Q: The target is a thioredoxin family protein from an unclassified Limnobacter, and the binder is a designed miniprotein of 88 residues.
Target sequence: MHYELPDWFKQTFLEIPADIQDAQTRGKKLLIFFHLDDCPYCAYLLQENFAQGANREKIESKFDVIAINVRGDLPVNWIDGTVYSEKQLARKLGVFATPAVLVMGPKPEVSKKIMGYKKPAVFMELLGF
Starting binder sequence: MKYSKKEVKKRAKKFGKKLKKKFKNKSKKDQKQLKKFLKIQEYYAKNDPEMLEPMLDFFEEADKKGEDVPQYMNYGVDGSHEALPLKL
Structures and rankings alike are computed: a model predicts each variant's complex and how well its interface should hold, and nothing here is measured. Trial 1 is P70K, in the binder's loop just before strand 1. How does it rank?

A: Far worse than the working design, which for now is the starting design and stays so. P70 rests against the target's G116. With K70 the model finds no placement it trusts, so that contact can't be counted on. A likely reason is that a long, charged side chain replaces a compact, nonpolar one beside a glycine.

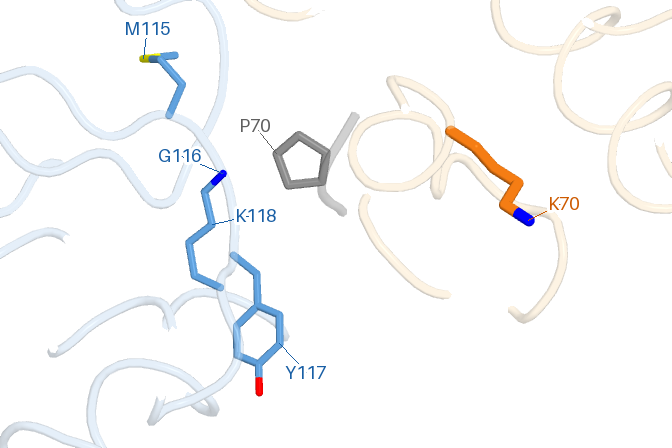
P70K laid onto the earlier design's pose near the target's M115, G116, Y117 and K118, with the old side chain gray, the new one orange and the target's residues blue. In every panel, a dashed line is a polar contact in that particular model; a bond that most other predictions lack is treated as absent in the text.

Q: Trial 2 joins two mutations on the binder's helix 3, P54H + F58R. What happens?

A: The pair is strongly disfavored by the calculation, and neither mutation is kept. In the working design P54 touches the target's G94, while F58 lies against F96 and M115. Neither H54 nor R58 gets a dependable position. Putting a positive charge where a ring met two nonpolar residues probably hurts, but the trial can't divide the blame between the two.

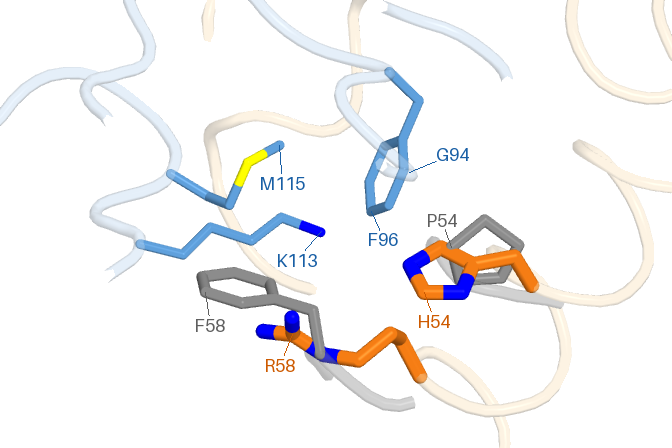
P54H and F58R beside the target's G94, F96, K113 and M115.

Q: Trial 3 is F58H + Q71F. The first is on helix 3 again, the second at the start of strand 1. Does predicted affinity move?

A: Hardly at all: the variant ranks about level, so the working design is unchanged. H58 keeps F58's contacts with the target's F96 and M115. Q71 had a hydrogen bond to Y41 and a backbone pairing with Y117; F71 has neither and sits on A97 instead. The strand rearranges around it. P70 takes over the pairing with Y117 and touches Y41, and Y72 trades A97 for C39, while M73 loses C39 and its backbone pairing with T98. Gains and losses seem to cancel.

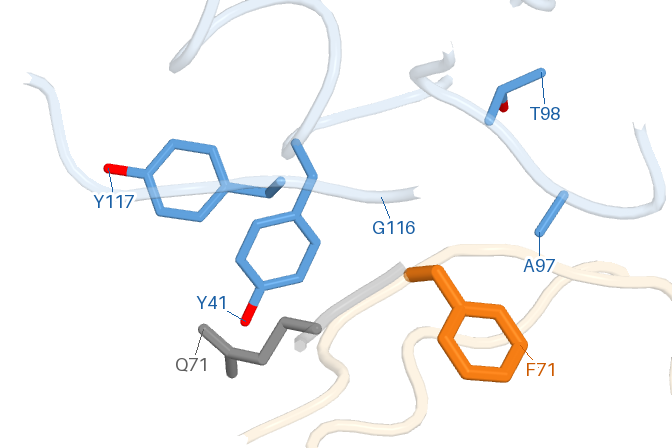
Q71F near the target's Y41, A97, T98, G116 and Y117.

Q: Trial 4 keeps Q71F but puts methionine at the helix position: F58M + Q71F. How does that compare?

A: It is a poorer predicted binder than the working design, which stands. The model is unsure where either M58 or F71 goes, so the old contacts with the target's F96, M115 and Y41 are no longer secure. Since trial 3 carries the same Q71F, the difference between the two trials comes from histidine versus methionine at 58. Both can touch nonpolar neighbors, but only histidine has an aromatic ring, which may be what counts.

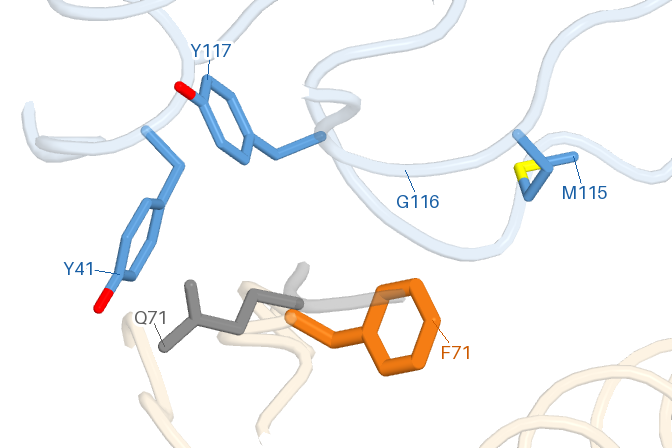
Q71F, from the variant that also carries F58M, near the target's Y41, M115, G116 and Y117.

Q: Trial 5 returns to the loop with P70Q, a polar side chain without a charge. Is it accepted?

A: No, it ranks worse, though not by as much as P70K. Once more the contact with the target's G116 has no reliable replacement. Charge can't be the whole story, because glutamine is neutral. What lysine and glutamine share is a long, flexible, polar side chain in place of a compact, rigid proline, and that may be the cost.

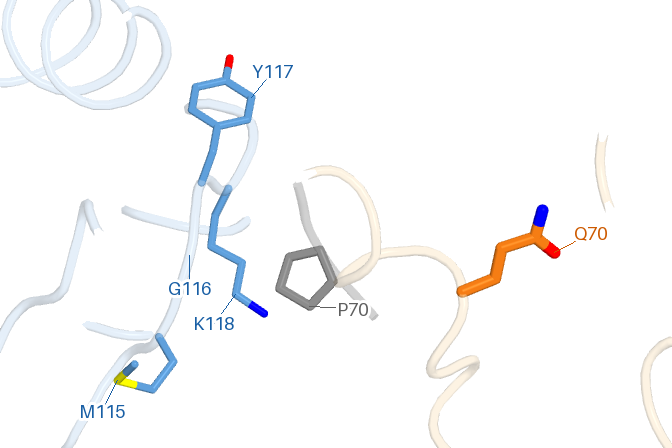
P70Q laid onto the earlier design's pose near the target's M115, G116, Y117 and K118.

Q: Trial 6 is D48S, in the loop leading into helix 3. What does the calculation say?

A: It predicts impaired binding, and D48 remains. The aspartate forms a salt bridge with the target's R91. Serine is small and uncharged, so it can't form one, and the model gives S48 no firm position. With only this mutation in play, losing the charge pair is the simplest explanation.

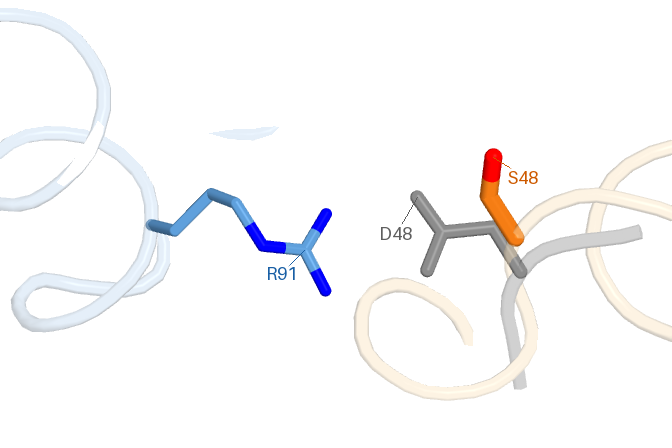
D48S laid onto the earlier design's pose beside the target's R91.

Q: Trial 7 is F58L + Q71Y, the same two positions as trials 3 and 4. Where does it land?

A: Far below the working design, so both mutations are dropped. Neither L58 nor Y71 is placed with confidence, which leaves the contacts of F58 with the target's F96 and M115, and of Q71 with Y41 and Y117, in doubt. Leucine is greasy but has no ring, in keeping with the idea that position 58 wants one. Y71 could be at fault as well, and this trial doesn't separate them.

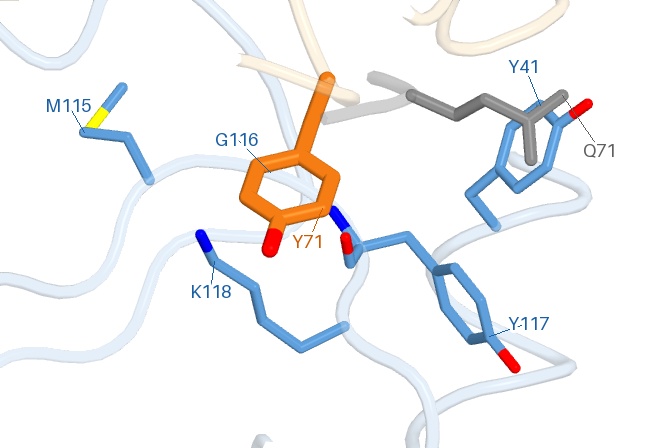
Q71Y laid onto the earlier design's pose near the target's Y41, M115, G116, Y117 and K118.

Q: Trial 8 is P85S, near the end of the binder in strand 2, where the proline has no steady contact with the target. Does it matter?

A: It does: the variant ranks better and becomes the working design, so S85 is carried forward. S85 itself only grazes the target's Y41, but the whole pose shifts. M51 gains G94 and M73 gains F96, while Q71 gives up Y41 and its backbone pairing with Y117, and Y72 leaves A97. The gain may come from the shift more than from the serine's own contact, though the contacts don't settle it.

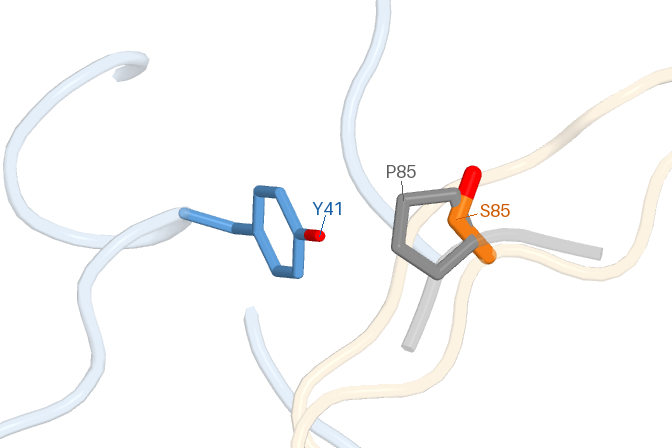
P85S beside the target's Y41, with the old binder laid onto the new pose.

Q: Trial 9 builds on that with V69E + Y75F, one in the loop before strand 1 and one at the strand's far end. What is the result?

A: A large predicted improvement, and both mutations join the working design. Neither V69 nor Y75 had a steady contact in the previous pose. Now E69 forms a salt bridge with the target's K119, pairing opposite charges, and F75 lies on F96 and A97, a nonpolar ring against nonpolar neighbors. N74 also gains contact and a hydrogen bond with Y41, and H81 reaches D38. Both changes make chemical sense, but they arrive together, so neither can be credited alone.

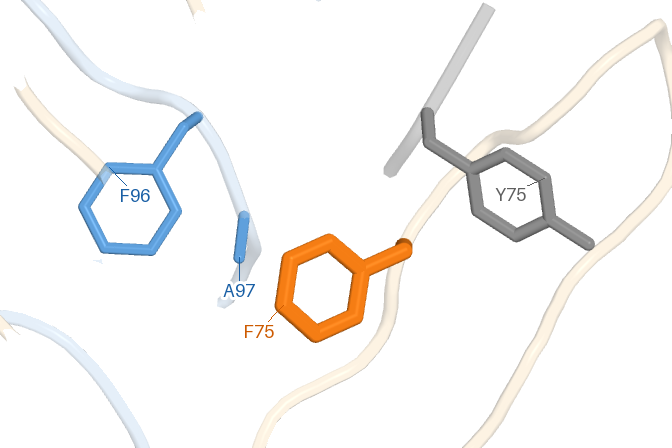
Y75F against the target's F96 and A97, with the old binder laid onto the new pose.

Q: Trial 10 is M73S + L84Y, in the middle of strand 1 and near the end of strand 2. Better or worse?

A: Much worse, and the working design holds. M73 now touches the target's F96, A97, M115 and G116. S73 keeps none of that, offering only a backbone pairing with T98. Y84 grazes Y41 just as L84 did, and N74 loses its contact and hydrogen bond there. Serine is probably too small and polar to replace methionine, although L84Y is not tested apart from it.

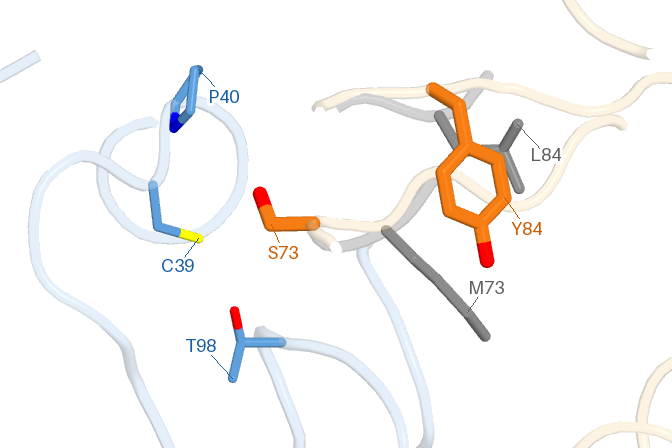
M73S and L84Y near the target's C39, P40 and T98, with the old binder laid onto the new pose.

Q: Trial 11 changes the next residue along strand 1, N74K. Does a longer, charged side chain help?

A: The prediction is that it impairs binding, so N74 stays. N74 touches the target's C39 and Y41 and hydrogen-bonds to Y41's backbone. K74 reaches L36, D38 and C39 instead and bonds to D38's backbone; the strand's pairing with T98 survives. Elsewhere, M73 loses M115 and H81 loses D38, while A83 gains P40 and Y41. The new contacts look respectable on paper, so the lower rank is only partly explained, perhaps by the loss of N74's fit at Y41.

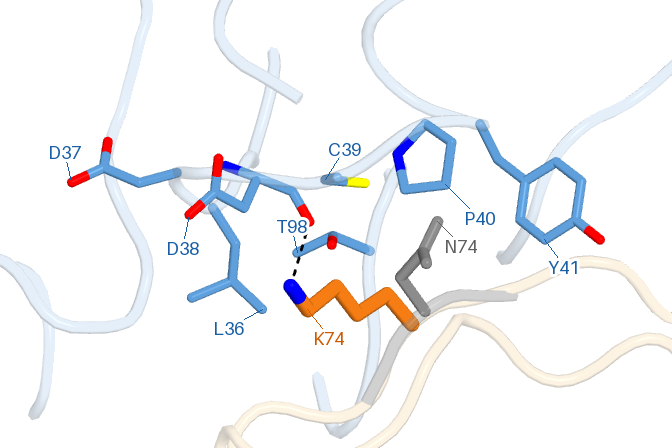
N74K near the target's L36, D37, D38, C39, P40, Y41 and T98.

Q: Trial 12 is F58M + S80T, on helix 3 and at the start of strand 2. What now?

A: The variant falls below the working design and is set aside. M58 still touches the target's F96 and M115, as F58 does. T80 loses S80's marginal contact with R71, and M73 no longer reaches M115. Keeping the same neighbors is evidently not enough, and the missing aromatic ring is a plausible cause, with S80T a possible contributor.

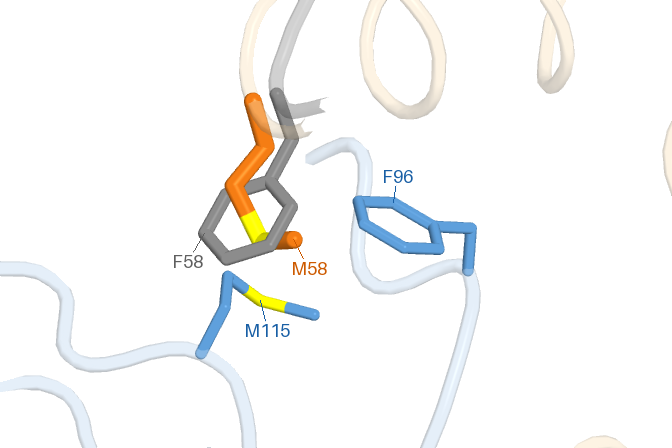
F58M against the target's F96 and M115.

Q: Trial 13 is M73I + G79A, the second in the loop between the two strands. Can isoleucine do methionine's job?

A: Not in this pairing: predicted affinity falls, and M73 remains. I73 stays on the target's F96 and A97 but lets go of M115 and G116. A79 loses a faint contact with R71, H81 leaves D38, and E82 ends up near D38, where like charges repel. Isoleucine is nonpolar too, so greasiness alone seems insufficient; methionine's longer, more flexible side chain may suit the site better.

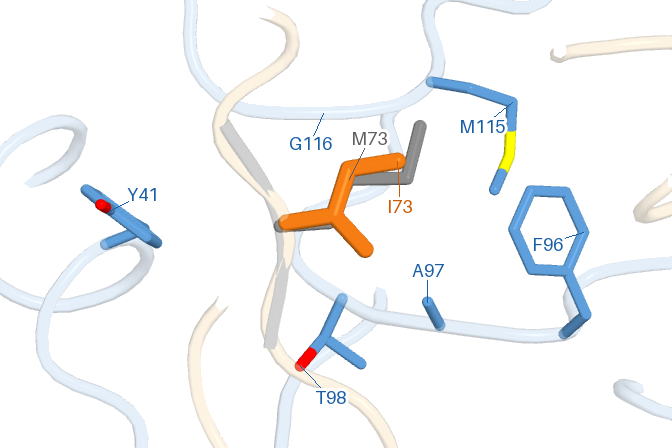
M73I near the target's Y41, F96, A97, T98, M115 and G116.

Q: Trial 14 tests P54E by itself on helix 3. Does an acidic residue find a partner?

A: It finds one and still ranks far worse, so P54 is retained. E54 forms a salt bridge with the target's K113 but gives up P54's contact with G94. One new charge pair apparently doesn't repay the loss of a compact, nonpolar residue here.

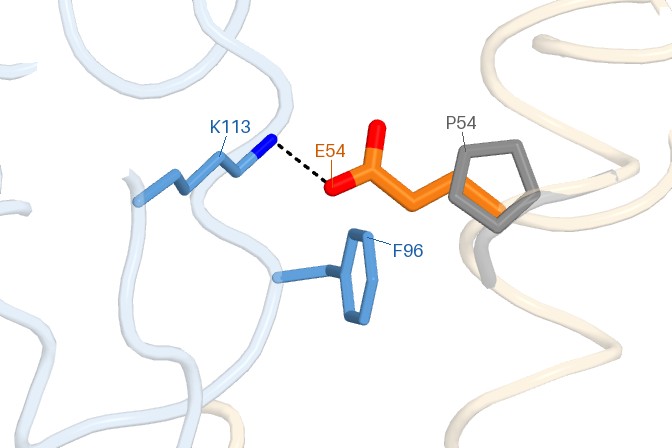
P54E near the target's F96 and K113, with the old binder laid onto the new pose.

Q: Trial 15 is M51E + M73S, on helix 3 and strand 1. How do they fare together?

A: Badly: the calculation disfavors them by a wide margin. M51 covers the target's R91, G94, V95 and F96, and M73 covers F96, A97, M115 and G116. Neither replacement gets a trustworthy position. Swapping two nonpolar side chains for polar ones probably weakens the grip on F96, but their shares can't be told apart.

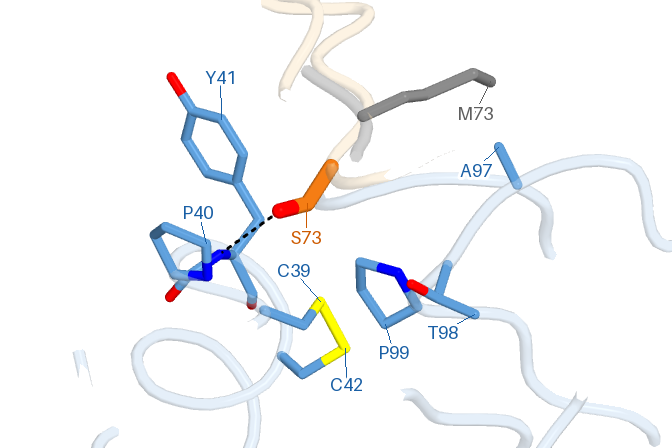
M73S near the target's C39, P40, Y41, C42, A97, T98 and P99.

Q: Trial 16 is Y72F + M73P, neighbors on strand 1. What does the model make of it?

A: A far poorer predicted binder, and neither mutation is kept. F72 holds everything Y72 had: contact with the target's Y41 and Y117 and the backbone pairing with Y117. P73 merely brushes Y41, A97 and T98, losing M115, G116 and the firm contact with F96. That points toward M73P, since proline is shorter and stiffer than methionine, but Y72F is never tried alone.

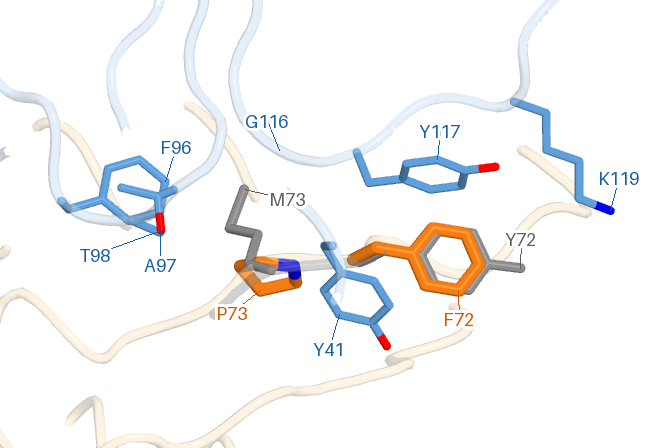
Y72F and M73P near the target's Y41, F96, A97, T98, G116, Y117 and K119.

Q: Trial 17 is a single, conservative mutation near the end of strand 2, L84M. Any effect?

A: Essentially none; the two designs rank about level, and L84 stays. Leucine and methionine both just graze the target's Y41. Exchanging one nonpolar side chain for another at the edge of the interface would be expected to change little.

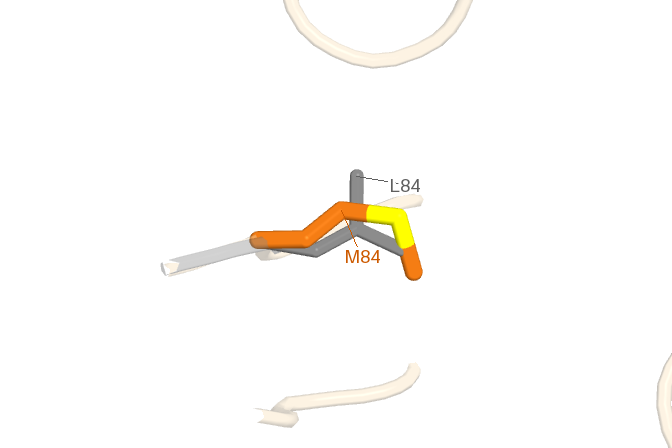
L84M, with no target residue close enough to be drawn.

Q: Trial 18 is Y72R + H81T, one on each strand. How does it rank?

A: Better, so R72 and T81 are carried into the working design. R72 keeps the contacts with the target's Y41 and Y117 and the backbone pairing with Y117, though it sits near K119, a like charge. T81 stays on L36, and its hydrogen bond moves from the backbone of D37 to that of D38. E50 loses its salt bridge with R91, and M73 loses M115. On balance the listed contacts don't explain the gain, and the two mutations are not separated.

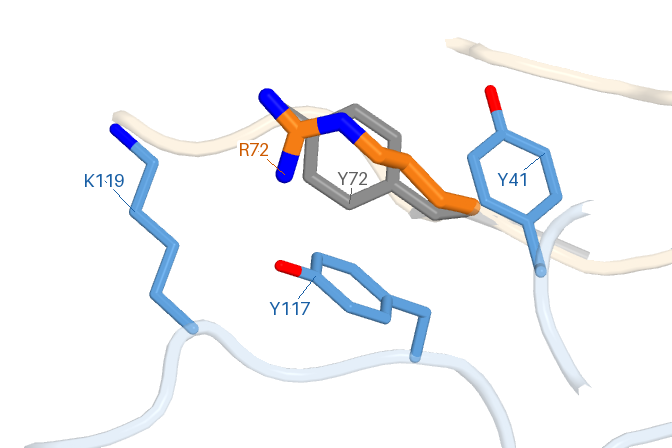
Y72R near the target's Y41, Y117 and K119.

Q: Trial 19 is F58I + F75M, replacing an aromatic residue on helix 3 and another on strand 1. Does the interface tolerate it?

A: Poorly: the variant ranks far worse, and both phenylalanines stay. I58 still touches the target's F96 and M115, while M75 keeps F96 but loses A97. Most contacts remain, so the size of the drop suggests that the rings themselves matter, without showing which matters more.

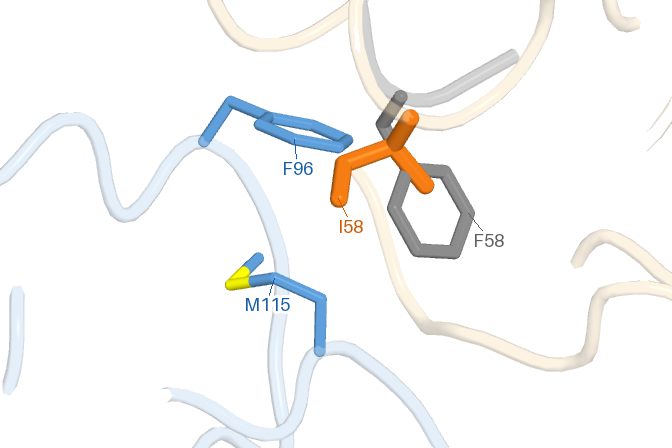
F58I against the target's F96 and M115.

Q: That is the last trial. Which design ranks best overall?

A: The one from trial 18, carrying V69E, Y72R, Y75F, H81T and P85S. It ranks far better than the starting design, and its modelled interface is confident. Whether it binds in reality is unknown.
Final binder sequence: MKYSKKEVKKRAKKFGKKLKKKFKNKSKKDQKQLKKFLKIQEYYAKNDPEMLEPMLDFFEEADKKGEDEPQRMNFGVDGSTEALSLKL

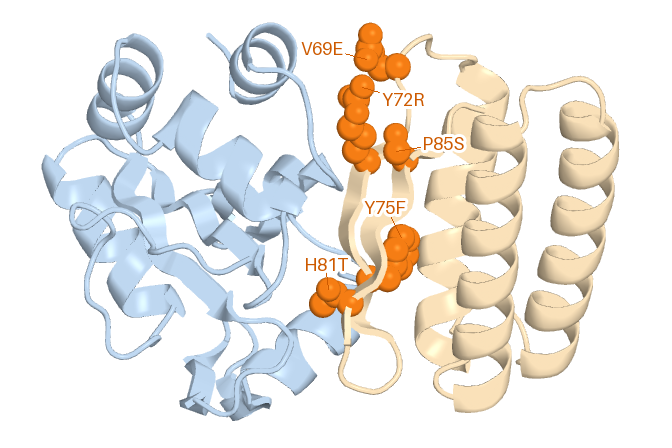
The whole final complex, with the target pale blue, the binder pale orange and the side chains that differ from the start shown as orange spheres.

Q: What, then, does this target want from a binder?

A: The predictions favor a nonpolar cluster around the target's F96, framed by a few well-placed charges. On helix 3, M51, P54, M55, F58 and F59 supply much of that cluster. Position 58 appears to want an aromatic ring: histidine holds level alongside Q71F, while arginine, methionine, leucine and isoleucine all appear in variants that rank lower, always with a partner mutation. Position 54 favors proline over glutamate, even when the glutamate gains a salt bridge. M51 is best left nonpolar, though its only test came with M73S.

On strand 1, the predictions favor methionine at 73; serine, isoleucine and proline all rank lower there, each in a pair. Phenylalanine suits position 75, against F96 and A97, and asparagine at 74 beats lysine. Position 71 is less clear, since its replacements were always paired with a change at 58. In the loop before the strand, compact P70 is preferred to long polar side chains.

For charge, the calculation favors an acid at 48 facing the target's R91, and probably one at 69 facing K119, though E69 arrived with F75. R72 and T81 also came as a pair, for reasons the contacts leave open. S85 helps by itself, and 84 accepts leucine or methionine equally.

What to avoid, then, is polar or charged side chains in the cluster around F96, loss of the ring at 58, and the assumption that one new salt bridge will pay for a lost nonpolar contact.